User: The target is an anti-sigma factor antagonist from an unclassified Lentisphaerota bacterium.
Target sequence: MSFQSKNMIQVSKRLDASNVGEFKTESLSSLKNEKKGIIINFSETTFLDSAGLGALVSILKMAAQSDNKKIALASLSKQVRQIFELTKLYRLFDIFDTVEEAQAFLEK
Starting antibody, heavy-chain then light-chain variable domain, each numbered sequentially: VH: EVQLVQSGAEVKKPGSSVKVSCKASGYTSDRAPSNWVRQAPGQGLEWMGEILPKWGSPFYAQKFQGRVTITADKSTSTAYMELSSLRSEDTAVYYCARGEHLGTSRGGFSYWGQGTTVTVSS VL: DIQMTQSPSSLSASVGDRVTITCRISENTFLGLAWYQQKPGKAPKLLIYAASNLADGVPSRFSGSGSGTDFTLTISSLQPEDFATYYCQHNFIFAITFGQGTKLEIK

A model of the two together, with the target as the first chain:
């Protein structure tokens, strides 16, 4: 039984310039250690700005360069999803309603 | 398993409209964008646009802006593509296509309808 | 304005040959590139997604490689059923674009 998912990064209420450095470090470390990829969980997240988006793109680039590892985004709120829709960045990312769906995607 | 079944072939006159349907089975219609791709005889594939199931409005290729309307009916798991002001060069096979989730797996459409032939002739 | 050049436009090869088809994009977008097989009268079939990932049920003789602006589809040992037209697909933020196609004929 795993009660802690090493491949899952929990984003706080906000992802912005104030916390993007720590988020990026944690995500890249997890990505390095996880063979199939990582899940970025937005279940608690209500705000995402350009710094946060930039970090997500950086992590995606690293995953592509690291044996094409997968990045799955899960549980986006309507506010966060609207940011992806407006920027068209949903085209870069694999996005799921639930962590369970994201985990199934990684296991493929 | 996902299956996409499209409406039957159509013969249309120039200046009219055509509406093609694409019924999905095997998953909820709101998980993946519905895409429309056409192929004129002897030609390559051409993306026309998409609709995001839960989130919002359709997004169209610039070439078709103003002539194409893409809609979805969640209750029937059916997407629609309507092309207006038809011309002879719109003669093509029209496909619906989808990935398994939002974001199209960075460029992959795993599921395709069988195609709908639309012939525009005077 | 993303340009996508697929080459060659056609080629003939024998069963057992190694075949390589290329797709070049005018700029590096870090977006996924997919490869499709299409037989006459049929819908395209996904072979490769995200440049190098083999789609479910696709034989291992198919592989994809490349990054940045240059991508290849390789068939390591051509089989009679591989006679088809092949397309690359690129997802740019504001458009989805297909290559012009490569018609593969078996000698």
């Amino acid at each position: 039984m795993s009660f802690q998912s090493k491949n899952m990064i929990q984003v706080s209420k906000r992802l912005d310039a104030s916390n993007v450095g720590e988020f990026k470090t944690e995500s890249l470390s997890s990505l390095k250690n996880e063979k199939k990829g990582i899940i970025i969980n937005f279940s608690e997240t209500t705000f995402l700005d350009s710094a946060g988006l930039g970090a997500l793109v950086s992590i995606l680039k690293m995953a592509a360069q690291s044996d094409n590892k997968k990045i799955a985004l899960a549980s986006l709120s309507k506010q966060v999803r609207q940011i992806f829709e407006l920027t068209k960045l949903y085209r870069l990312f694999d996005i799921f309603d639930t962590v369970e769906e994201a985990q199934a995607f990684l296991e493929k | 398993e996902v299956q996409l079944v499209q409406s039957g072939a159509e013969v249309k006159k120039p200046g009219s409209s055509v509406k093609v349907s694409c019924k999905a089975s095997g998953y909820t219609s709101d998980r993946a964008p519905s895409n429309w791709v056409r192929q004129a005889p002897g030609q390559g594939l051409e993306w026309m646009g998409e609709i995001l199931p839960k989130w919002g409005s359709p997004f169209y290729a610039q070439k078709f802006q103003g002539r194409v309307t893409i809609t979805a009916d969640k209750s029937t798991s059916t997407a629609y593509m309507e092309l207006s002001s038809l011309r002879s060069e719109d003669t093509a096979v029209y496909y619906c296509a989808r990935g398994e989730h939002l974001g199209t797996s960075r460029g992959g459409f795993s599921y395709w309808g069988q195609g709908t032939t639309v012939t525009v002739s005077s | 304005d993303i340009q996508m050049t697929q080459s060659p436009s056609s080629l003939s090869a024998s069963v057992g040959d190694r075949v390589t088809i290329t797709c070049r994009i005018s700029e590096n977008t870090f977006l996924g590139l997919a490869w499709y097989q299409q037989k006459p009268g049929k819908a395209p079939k996904l072979l490769i997604y995200a440049a190098s990932n083999l789609a479910d049920g696709v034989p291992s003789r198919f592989s994809g490689s490349g990054s940045g602006t240059d991508f290849t589809l390789t068939i390591s040992s051509l089989q009679p059923e591989d006679f088809a037209t092949y397309y690359c697909q690129h997802n740019f933020i504001f458009a989805i674009t297909f290559g012009q196609g490569t018609k593969l004929e078996i000698k």

Model: Structures and outcomes here are computed, not measured: each effect on binding is inferred from how a structure prediction model rated the interface.

User: Step 1 combines heavy-chain R106L with light-chain Y49W/F92Q/I93D. In CDR-H3, R106 hydrogen-bonds target N68. Framework Y49 only grazes K70. In CDR-L3, F92 has slight contact with R91, while I93 packs against K88 and its backbone hydrogen-bonds R91. Is this binder improved by the four mutations?

Model: It appears not; predicted binding worsens, and the starting design remains the template. None of the four new side chains can be placed reliably against the target, so the contacts don't explain the drop, and no single mutation can be blamed.

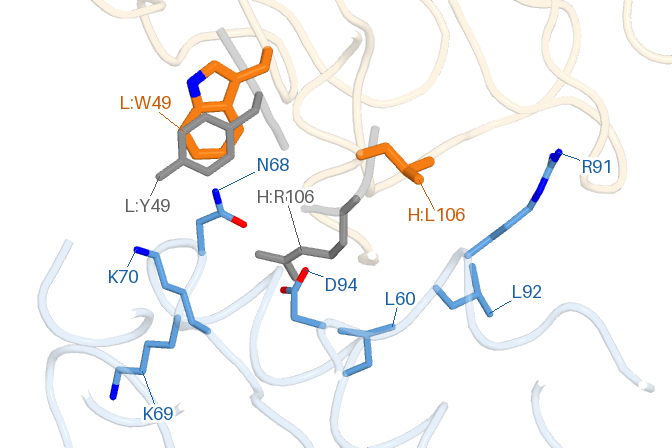
Heavy-chain R106L and light-chain Y49W near target N68, K70 and R91, with old side chains gray, new ones orange and target residues blue. Each close-up shows one of several predicted models, with close polar atoms joined by dashes; only those that persist from model to model count as bonds in the text.

User: Step 2 is heavy-chain R31Y/L102P. R31, in CDR-H1, forms a salt bridge with target E101. L102, in CDR-H3, packs on I95 and shares a backbone-to-backbone hydrogen bond with it. Should I expect this pair to leave binding to the target intact, or change it?

Model: Change it, for the better, by prediction; both mutations enter the template. Y31 now packs on I95 and F96 and hydrogen-bonds D97, while P102 packs on R91. Heavy-chain W55 also gains contact with F84 and Y90. Tyrosine probably suits this spot because its ring can cover nonpolar residues while its hydroxyl still bonds with a polar one. The two mutations came together, so their shares are unknown.

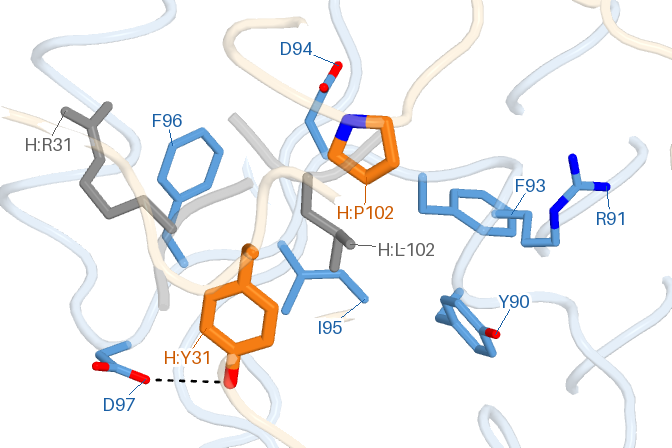
Heavy-chain R31Y and L102P near target R91, I95, F96 and D97, with the old binder laid onto the new pose.

User: Step 3 is heavy-chain Y31R/S57N/S105T with light-chain F30N. Y31 has the I95, F96 and D97 contacts just described. S57, in CDR-H2, hydrogen-bonds E85; S105, in CDR-H3, hydrogen-bonds D94; and F30, in CDR-L1, packs on K61. Determine whether binding rises after these mutations.

Model: No, it is predicted to fall, and the template is unchanged. R31 keeps only its packing on F96. N57 has slight contact with Y90, T105 finds no stable partner, and N30 just grazes K61. A likely contributor is the loss of two aromatic side chains, whose packing the polar replacements don't restore, though the four effects can't be separated.

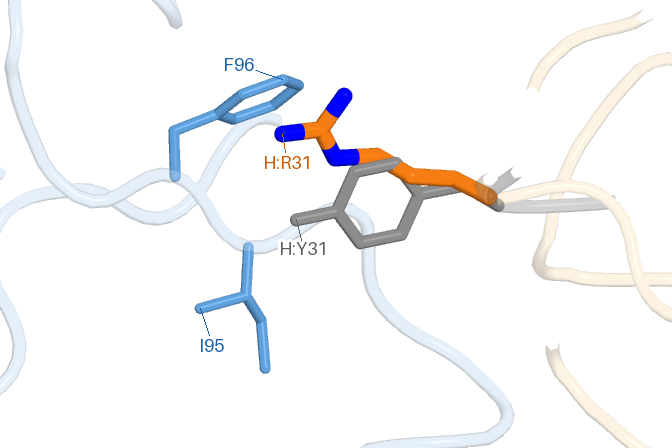
Heavy-chain Y31R near target I95 and F96, with the old binder laid onto the new pose.

User: Step 4 is heavy-chain Y31S/S105N with light-chain L31D/F92A. Y31 still packs on I95 and F96 and bonds with D97, and S105 still hydrogen-bonds D94. Light-chain L31, in CDR-L1, has marginal contact with L92, and the backbone of F92 hydrogen-bonds R91. Which direction does binding move?

Model: Downward, by prediction, so the template stays. S31 and D31 make no lasting contact, and N105 only skims R91. A92 keeps the hydrogen bond to R91, which comes from its backbone. Elsewhere, heavy-chain E50 gains a hydrogen bond to Y90 and light-chain F30 packs on L92, apparently without making up the loss. Serine is probably too small to replace the packing of Y31, but the other mutations may matter too.

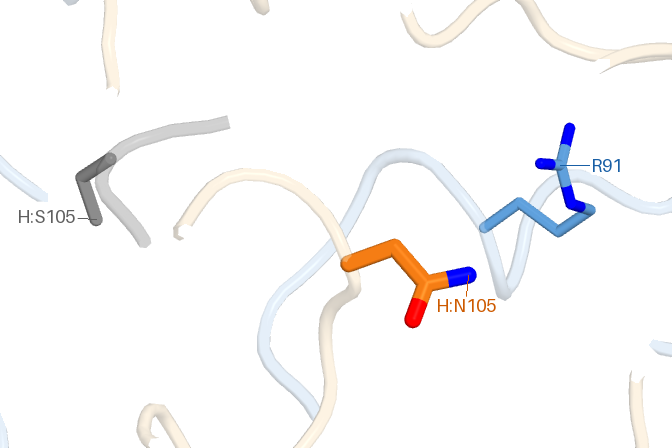
Heavy-chain S105N near target R91, with the old binder laid onto the new pose.

User: Step 5 is heavy-chain H101E/R106P with light-chain N91T/I93R. In CDR-H3, H101 packs on D94 and F96, and R106 now lies close to K70 with little contact. In CDR-L3, N91 hydrogen-bonds R91, while I93 packs on L92 and bonds with R91 through its backbone. Does this set confer improved recognition of the target?

Model: No, recognition is predicted to worsen, and the template is kept. E101 does form salt bridges with K88 and R91, but the whole pose shifts. P106 and T91 have no settled contact, R93 makes only weak contact with L60 and N68, and Y31 loses its bond to D97. New charge pairs apparently don't compensate for contacts given up elsewhere.

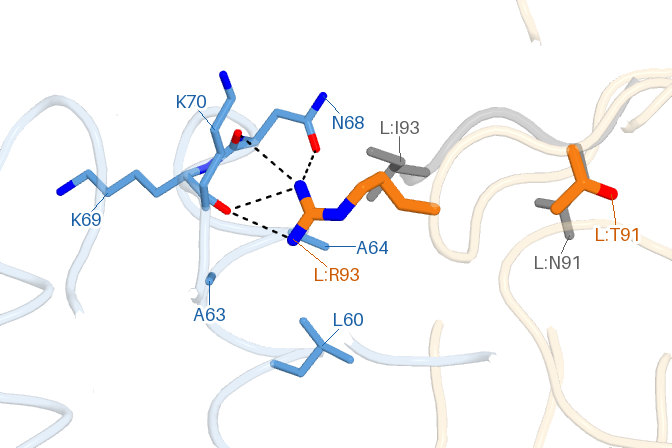
Light-chain N91T and I93R near target L60, A64, N68 and K70, with the old binder laid onto the new pose.

User: Step 6 is a single mutation, light-chain F30I. F30, in CDR-L1, packs on K61. A basic question, but what does F30I do to affinity for the target?

Model: Raises it, by prediction, and I30 joins the template. I30 packs on V57 as well as K61. At a distance, heavy-chain P33 and E50 now pack on Y90, and E50 also hydrogen-bonds it, while F59 loses R91 and H101 loses F96. A nonpolar side chain plausibly suits V57. The contacts don't settle why isoleucine does better here than phenylalanine, which is nonpolar too.

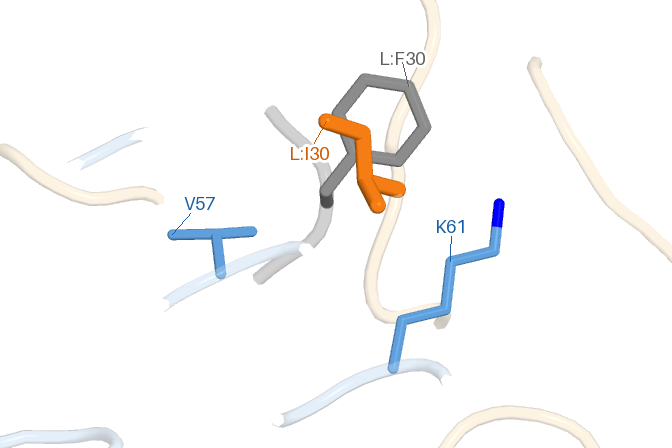
Light-chain F30I near target V57 and K61, with the old binder laid onto the new pose.

User: Step 7 is heavy-chain Y31T/H101F/P102A/G103S. Y31 holds I95, F96 and D97. In CDR-H3, H101 now packs on F105, P102 packs on R91, and the backbone of G103 hydrogen-bonds D94. Is this binder improved by the four mutations?

Model: It appears not; predicted binding worsens and the template stands. Some new contacts look attractive: F101 packs on K70 and F105, A102 packs on D94 and bonds with it through its backbone, and S103 adds packing on L92 and F93 while keeping its backbone bond. But T31 touches nothing steadily, and P33 and E50 lose their contacts with Y90. Losing the aromatic ring at position 31 may outweigh the gains, though the set can't prove it.

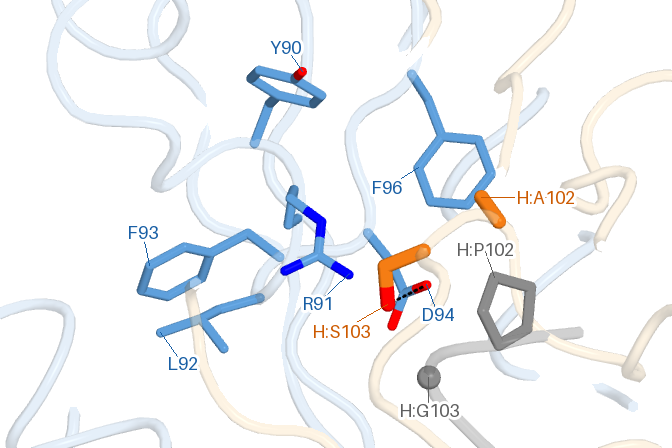
Heavy-chain P102A and G103S near target R91, L92, F93 and D94, with the old binder laid onto the new pose.

User: Step 8 is heavy-chain R106V with light-chain I30W. In the template, R106 packs on A64 and hydrogen-bonds N68, and I30 packs on V57 and K61. Should I expect this to leave binding to the target intact, or change it?

Model: Change it, for the worse, by prediction; neither mutation is kept. W30 spreads over V57, L60 and K61, but V106 reaches nothing steadily. P33 and E50 again lose Y90, despite new contacts to R91 from heavy-chain F59 and light-chain N91. Valine, shorter than arginine and unable to hydrogen-bond through its side chain, may leave a gap at 106. The share due to W30 is unclear.

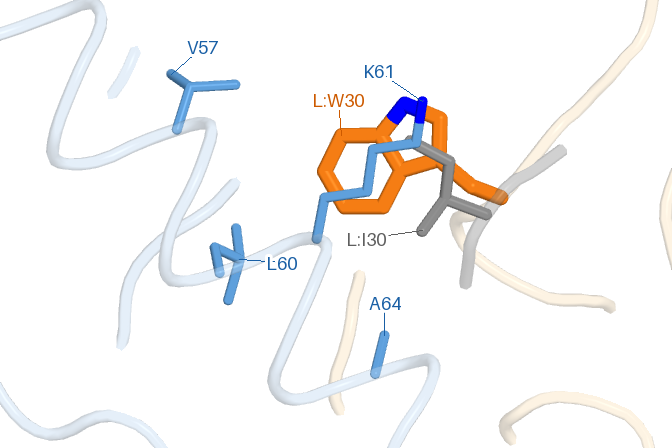
Light-chain I30W near target V57, L60, K61 and A64, with the old binder laid onto the new pose.

User: Step 9 is heavy-chain Y27A/Y31N/S57D with light-chain N91L. Y27, in CDR-H1, has no steady contact. Y31 packs on I95 and F96 and bonds with D97, S57 hydrogen-bonds E85, and N91 lies near R91 and L92 with little contact. Determine whether binding rises after these mutations.

Model: No, it is predicted to fall by a large margin, and the template is unchanged. None of the new side chains has a dependable placement, so there are no new contacts to read. One plausible problem is D57, which would put a negative charge near negatively charged E85. That is only one of four changes.

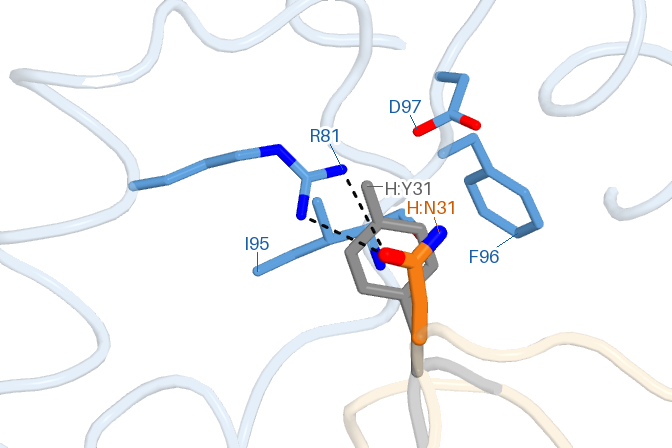
Heavy-chain Y31N near target R81, I95, F96 and D97.

User: Step 10 is heavy-chain H101K alone. H101, in CDR-H3, packs on target F105. Which direction does binding move with this mutation?

Model: Downward, and far, by prediction; H101 stays in the template. K101 makes no steady contact. The backbone bond from G103 to D94 disappears, as does the packing of P33 and E50 on Y90, while Y31, F59 and N91 each pick up a contact. With only one mutation, the loss can be assigned to it: the lysine probably gives up the packing on F105 without finding another partner.

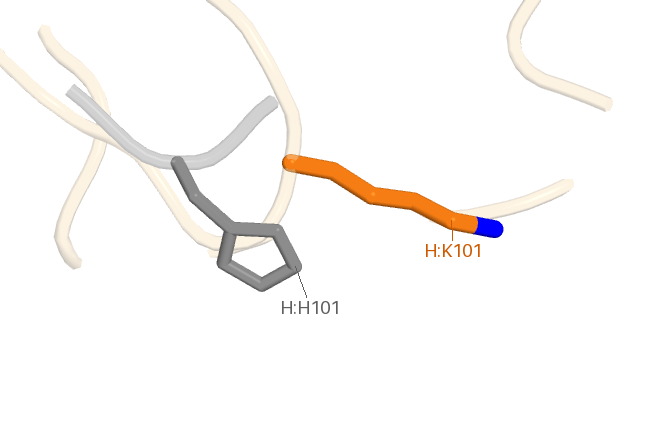
Heavy-chain H101K, with the old binder laid onto the new pose and no target residue close enough to be drawn.

User: Step 11 is heavy-chain P33L/T104S. P33, in CDR-H1, packs on Y90. T104, in CDR-H3, hydrogen-bonds D94 through both side chain and backbone, and its backbone also bonds with N68. Does the pair confer improved recognition of the target?

Model: No; recognition is predicted to be about the same, and the template is not replaced. L33 packs on both Y90 and R91, and S104 keeps both kinds of bond to D94 but loses N68. E50 gives up Y90, while F59 gains R91 and light-chain I93 gains L92. The gains and losses may roughly cancel.

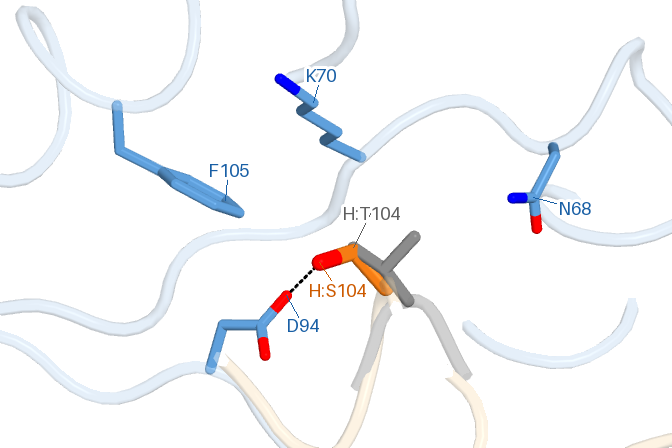
Heavy-chain T104S near target N68, K70, D94 and F105.

User: Step 12 is heavy-chain G103W with light-chain I93R. The backbones of G103 and I93 hydrogen-bond D94 and R91 respectively. What does this pair do to affinity for the target?

Model: Reduces it greatly, by prediction, so the template stays. W103 packs on K70 and keeps its backbone bond, but neighboring T104 loses its bonds to D94. R93 only brushes T87, K88 and R91. Putting a positive arginine beside positive K88 and R91 is probably unfavorable, although the bulky W103 may share the blame.

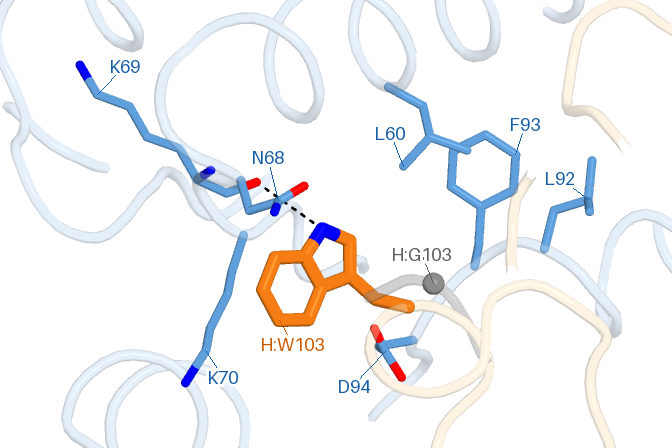
Heavy-chain G103W near target N68, K70, L92, F93 and D94.

User: Step 13 tests heavy-chain T104S by itself. T104 still bonds with D94 through side chain and backbone, and with N68 through its backbone. Is this binder improved by T104S?

Model: It appears not; predicted binding worsens, and T104 is retained. S104 has no steady contact here, and P33 and E50 lose their packing on Y90. Y31, F59 and N91 gain contacts that don't appear to compensate. Serine also has a hydroxyl, so simple chemistry doesn't explain why its bonds vanish.

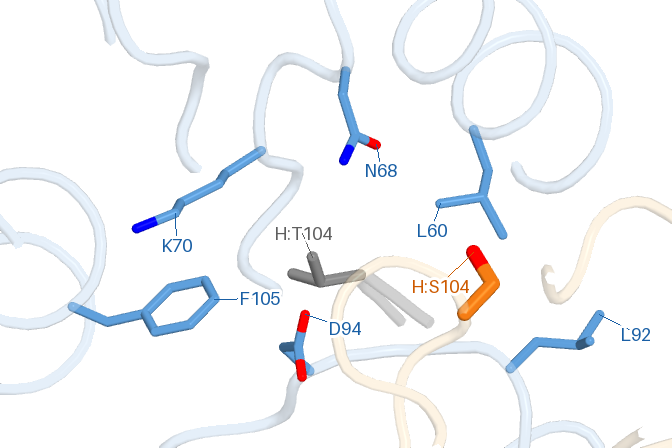
Heavy-chain T104S near target L60, N68, D94 and F105.

User: Step 14 is heavy-chain H101R/G103S with light-chain I30F/F92W. H101 packs on F105, the backbone of G103 bonds with D94, I30 packs on V57 and K61, and the backbone of F92 bonds with R91. Should I expect this to leave binding to the target intact, or change it?

Model: Change it, for the better, by prediction; all four mutations enter the template. R101 packs on F105 and D94 and forms a salt bridge with D94. S103 packs on L92 and F93 and hydrogen-bonds D94 through side chain and backbone. F30 covers V57, L60 and K61, and W92 keeps the backbone bond. Y31 also reaches E101. The opposite charges of R101 and D94 offer a plausible reason, but credit belongs to the set.

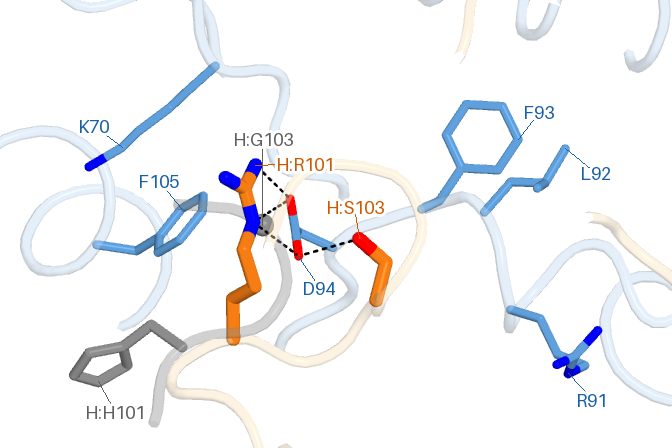
Heavy-chain H101R and G103S near target L92, F93, D94 and F105, with the old binder laid onto the new pose.

User: Step 15 is heavy-chain T104S/S105G. In the current template T104 has only faint contact with R91, while S105 packs on L92 and its side chain hydrogen-bonds the L92 backbone. Determine whether binding rises after this pair.

Model: No, it is predicted to stay roughly flat, and the template is unchanged. S104 packs on R91 and forms a backbone-to-backbone hydrogen bond with it. G105, having no side chain to pack, loses contact, and R106 loses L60 and the backbone of K69. The new contacts at 104 may offset those losses.

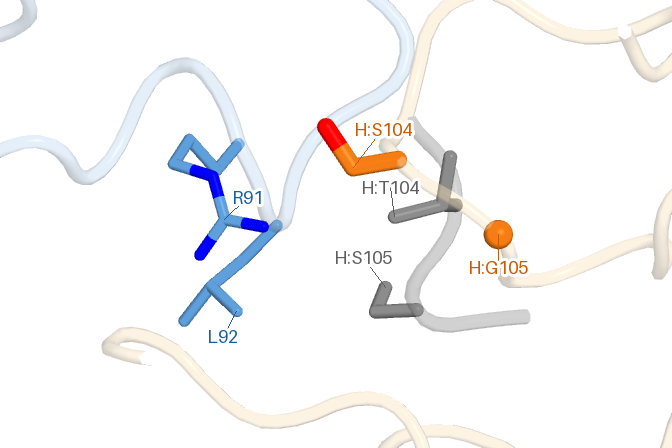
Heavy-chain T104S and S105G near target R91 and L92.

User: Step 16 is heavy-chain E50W/S57K/R101L with light-chain A50L. In CDR-H2, E50 forms a salt bridge with R91 and S57 hydrogen-bonds E85. R101 packs on F105 and D94 and is salt-bridged to D94. Light-chain A50, in CDR-L2, barely meets N68. Which direction does binding move?

Model: Sharply downward, by prediction; the template is kept. W50 packs on Y90 and R91, and L50 packs on N68, but K57 has only slight contact with E85 and Y90, and L101 with K108. S103 loses its packing on L92 and F93. Uncharged leucine can't replace the salt bridge to D94, which is a likely part of the loss, not a proven cause.

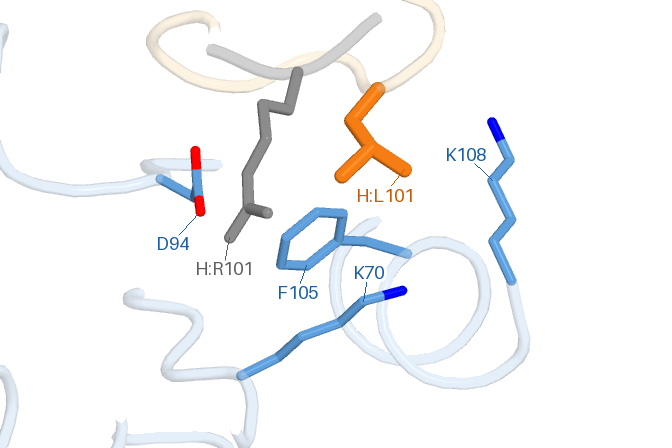
Heavy-chain R101L near target K70, D94, F105 and K108.

User: Step 17 is heavy-chain E50A/S57K. E50 has its salt bridge with R91, and S57 its hydrogen bond with E85. Does this pair confer improved recognition of the target?

Model: No; recognition is predicted to be about the same, and the template stays. A50 touches nothing steadily, while K57 packs on Y90. Light-chain L31 gains L92, but the backbone of W92 loses R91. The new packing by K57 may help offset the lost salt bridge, so this result doesn't show that E50 is dispensable by itself.

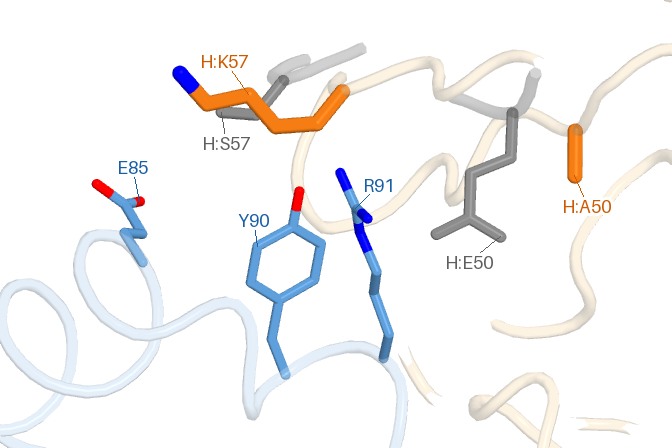
Heavy-chain E50A and S57K near target E85, Y90 and R91.

User: Step 18 is heavy-chain T104S/S105I/R106L with light-chain I96L. T104 and light-chain I96, in CDR-L3, barely contact R91. S105 packs on L92 and bonds with its backbone. R106 packs on L60 and hydrogen-bonds N68 and the backbones of N68 and K69. What does this set do to affinity for the target?

Model: Raises it, by prediction, and all four mutations enter the template. S104 hydrogen-bonds R91 through side chain and backbone. I105 packs on R91 and L92 and adds a backbone-to-backbone bond with R91. L106 keeps the packing on L60 but gives up the hydrogen bonds, and L96 has no steady contact. Nonpolar side chains at 105 and 106 plausibly suit L92 and L60, though no mutation is isolated.

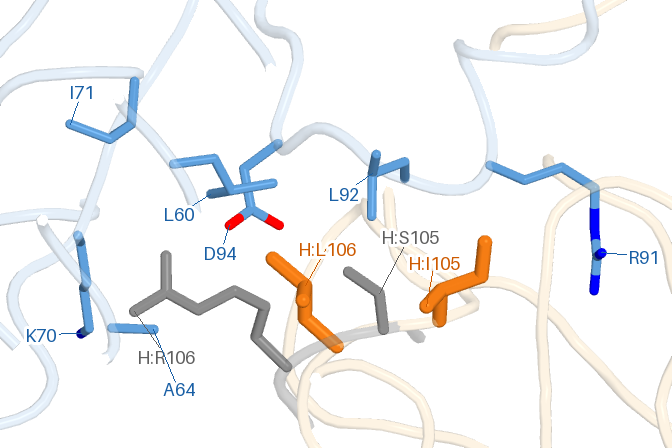
Heavy-chain S105I and R106L near target L60, A64, R91 and L92.

User: Which design is best overall, and what does this target want from a binder?

Model: The step 18 design is the overall best, predicted to bind far better than the start.
Final antibody, heavy-chain then light-chain: VH: EVQLVQSGAEVKKPGSSVKVSCKASGYTSDYAPSNWVRQAPGQGLEWMGEILPKWGSPFYAQKFQGRVTITADKSTSTAYMELSSLRSEDTAVYYCARGERPSSILGGFSYWGQGTTVTVSS VL: DIQMTQSPSSLSASVGDRVTITCRISENTFLGLAWYQQKPGKAPKLLIYAASNLADGVPSRFSGSGSGTDFTLTISSLQPEDFATYYCQHNWIFALTFGQGTKLEIK

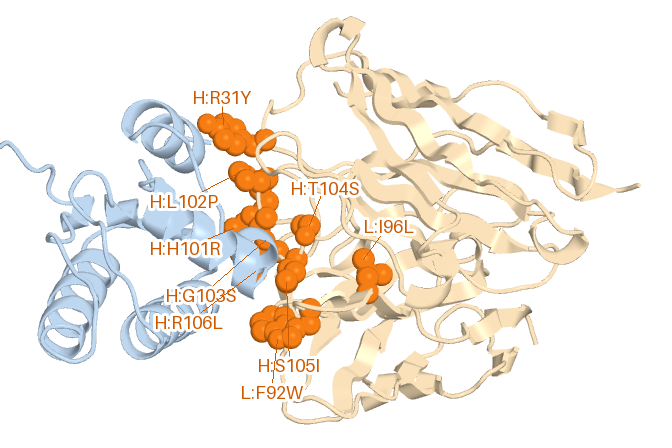
The whole final complex, with the target pale blue, the binder pale orange and side chains that differ from the start shown as orange spheres.

The predictions favor a tyrosine at heavy-chain 31, where it packs on F96 and bonds around D97 and E101. Arginine, serine, threonine and asparagine all appeared there in losing sets. Heavy-chain W55, never varied, spans R81, F84, E85, Y90 and I95, so keeping that broad aromatic contact is sensible.

At heavy-chain 101, arginine pairs with D94 and packs on F105. Lysine alone was strongly unfavorable, so positive charge isn't enough. Heavy-chain E50 pairs with R91, but its individual importance is unresolved.

For the rest of CDR-H3, the final model favors a small polar serine at 103 and 104, then nonpolar I105 and L106 against L92 and L60. These preferences depend on context: T104S alone hurt an earlier template, and R106L was also in the losing first set. Tryptophan at 103 is a risk.

On the light chain, position 30 favors a nonpolar side chain near the helix surface around K61 and A64. Isoleucine helped alone, and phenylalanine returned in a winning set; asparagine and tryptophan came only in losing ones. I93 is worth keeping for its packing on K88, L89 and L92, since both aspartate and arginine there accompanied losses. Overall, the predictions favor nonpolar packing on L60, L92 and F96, positive charge facing D94, and no added positive charge beside K88 and R91.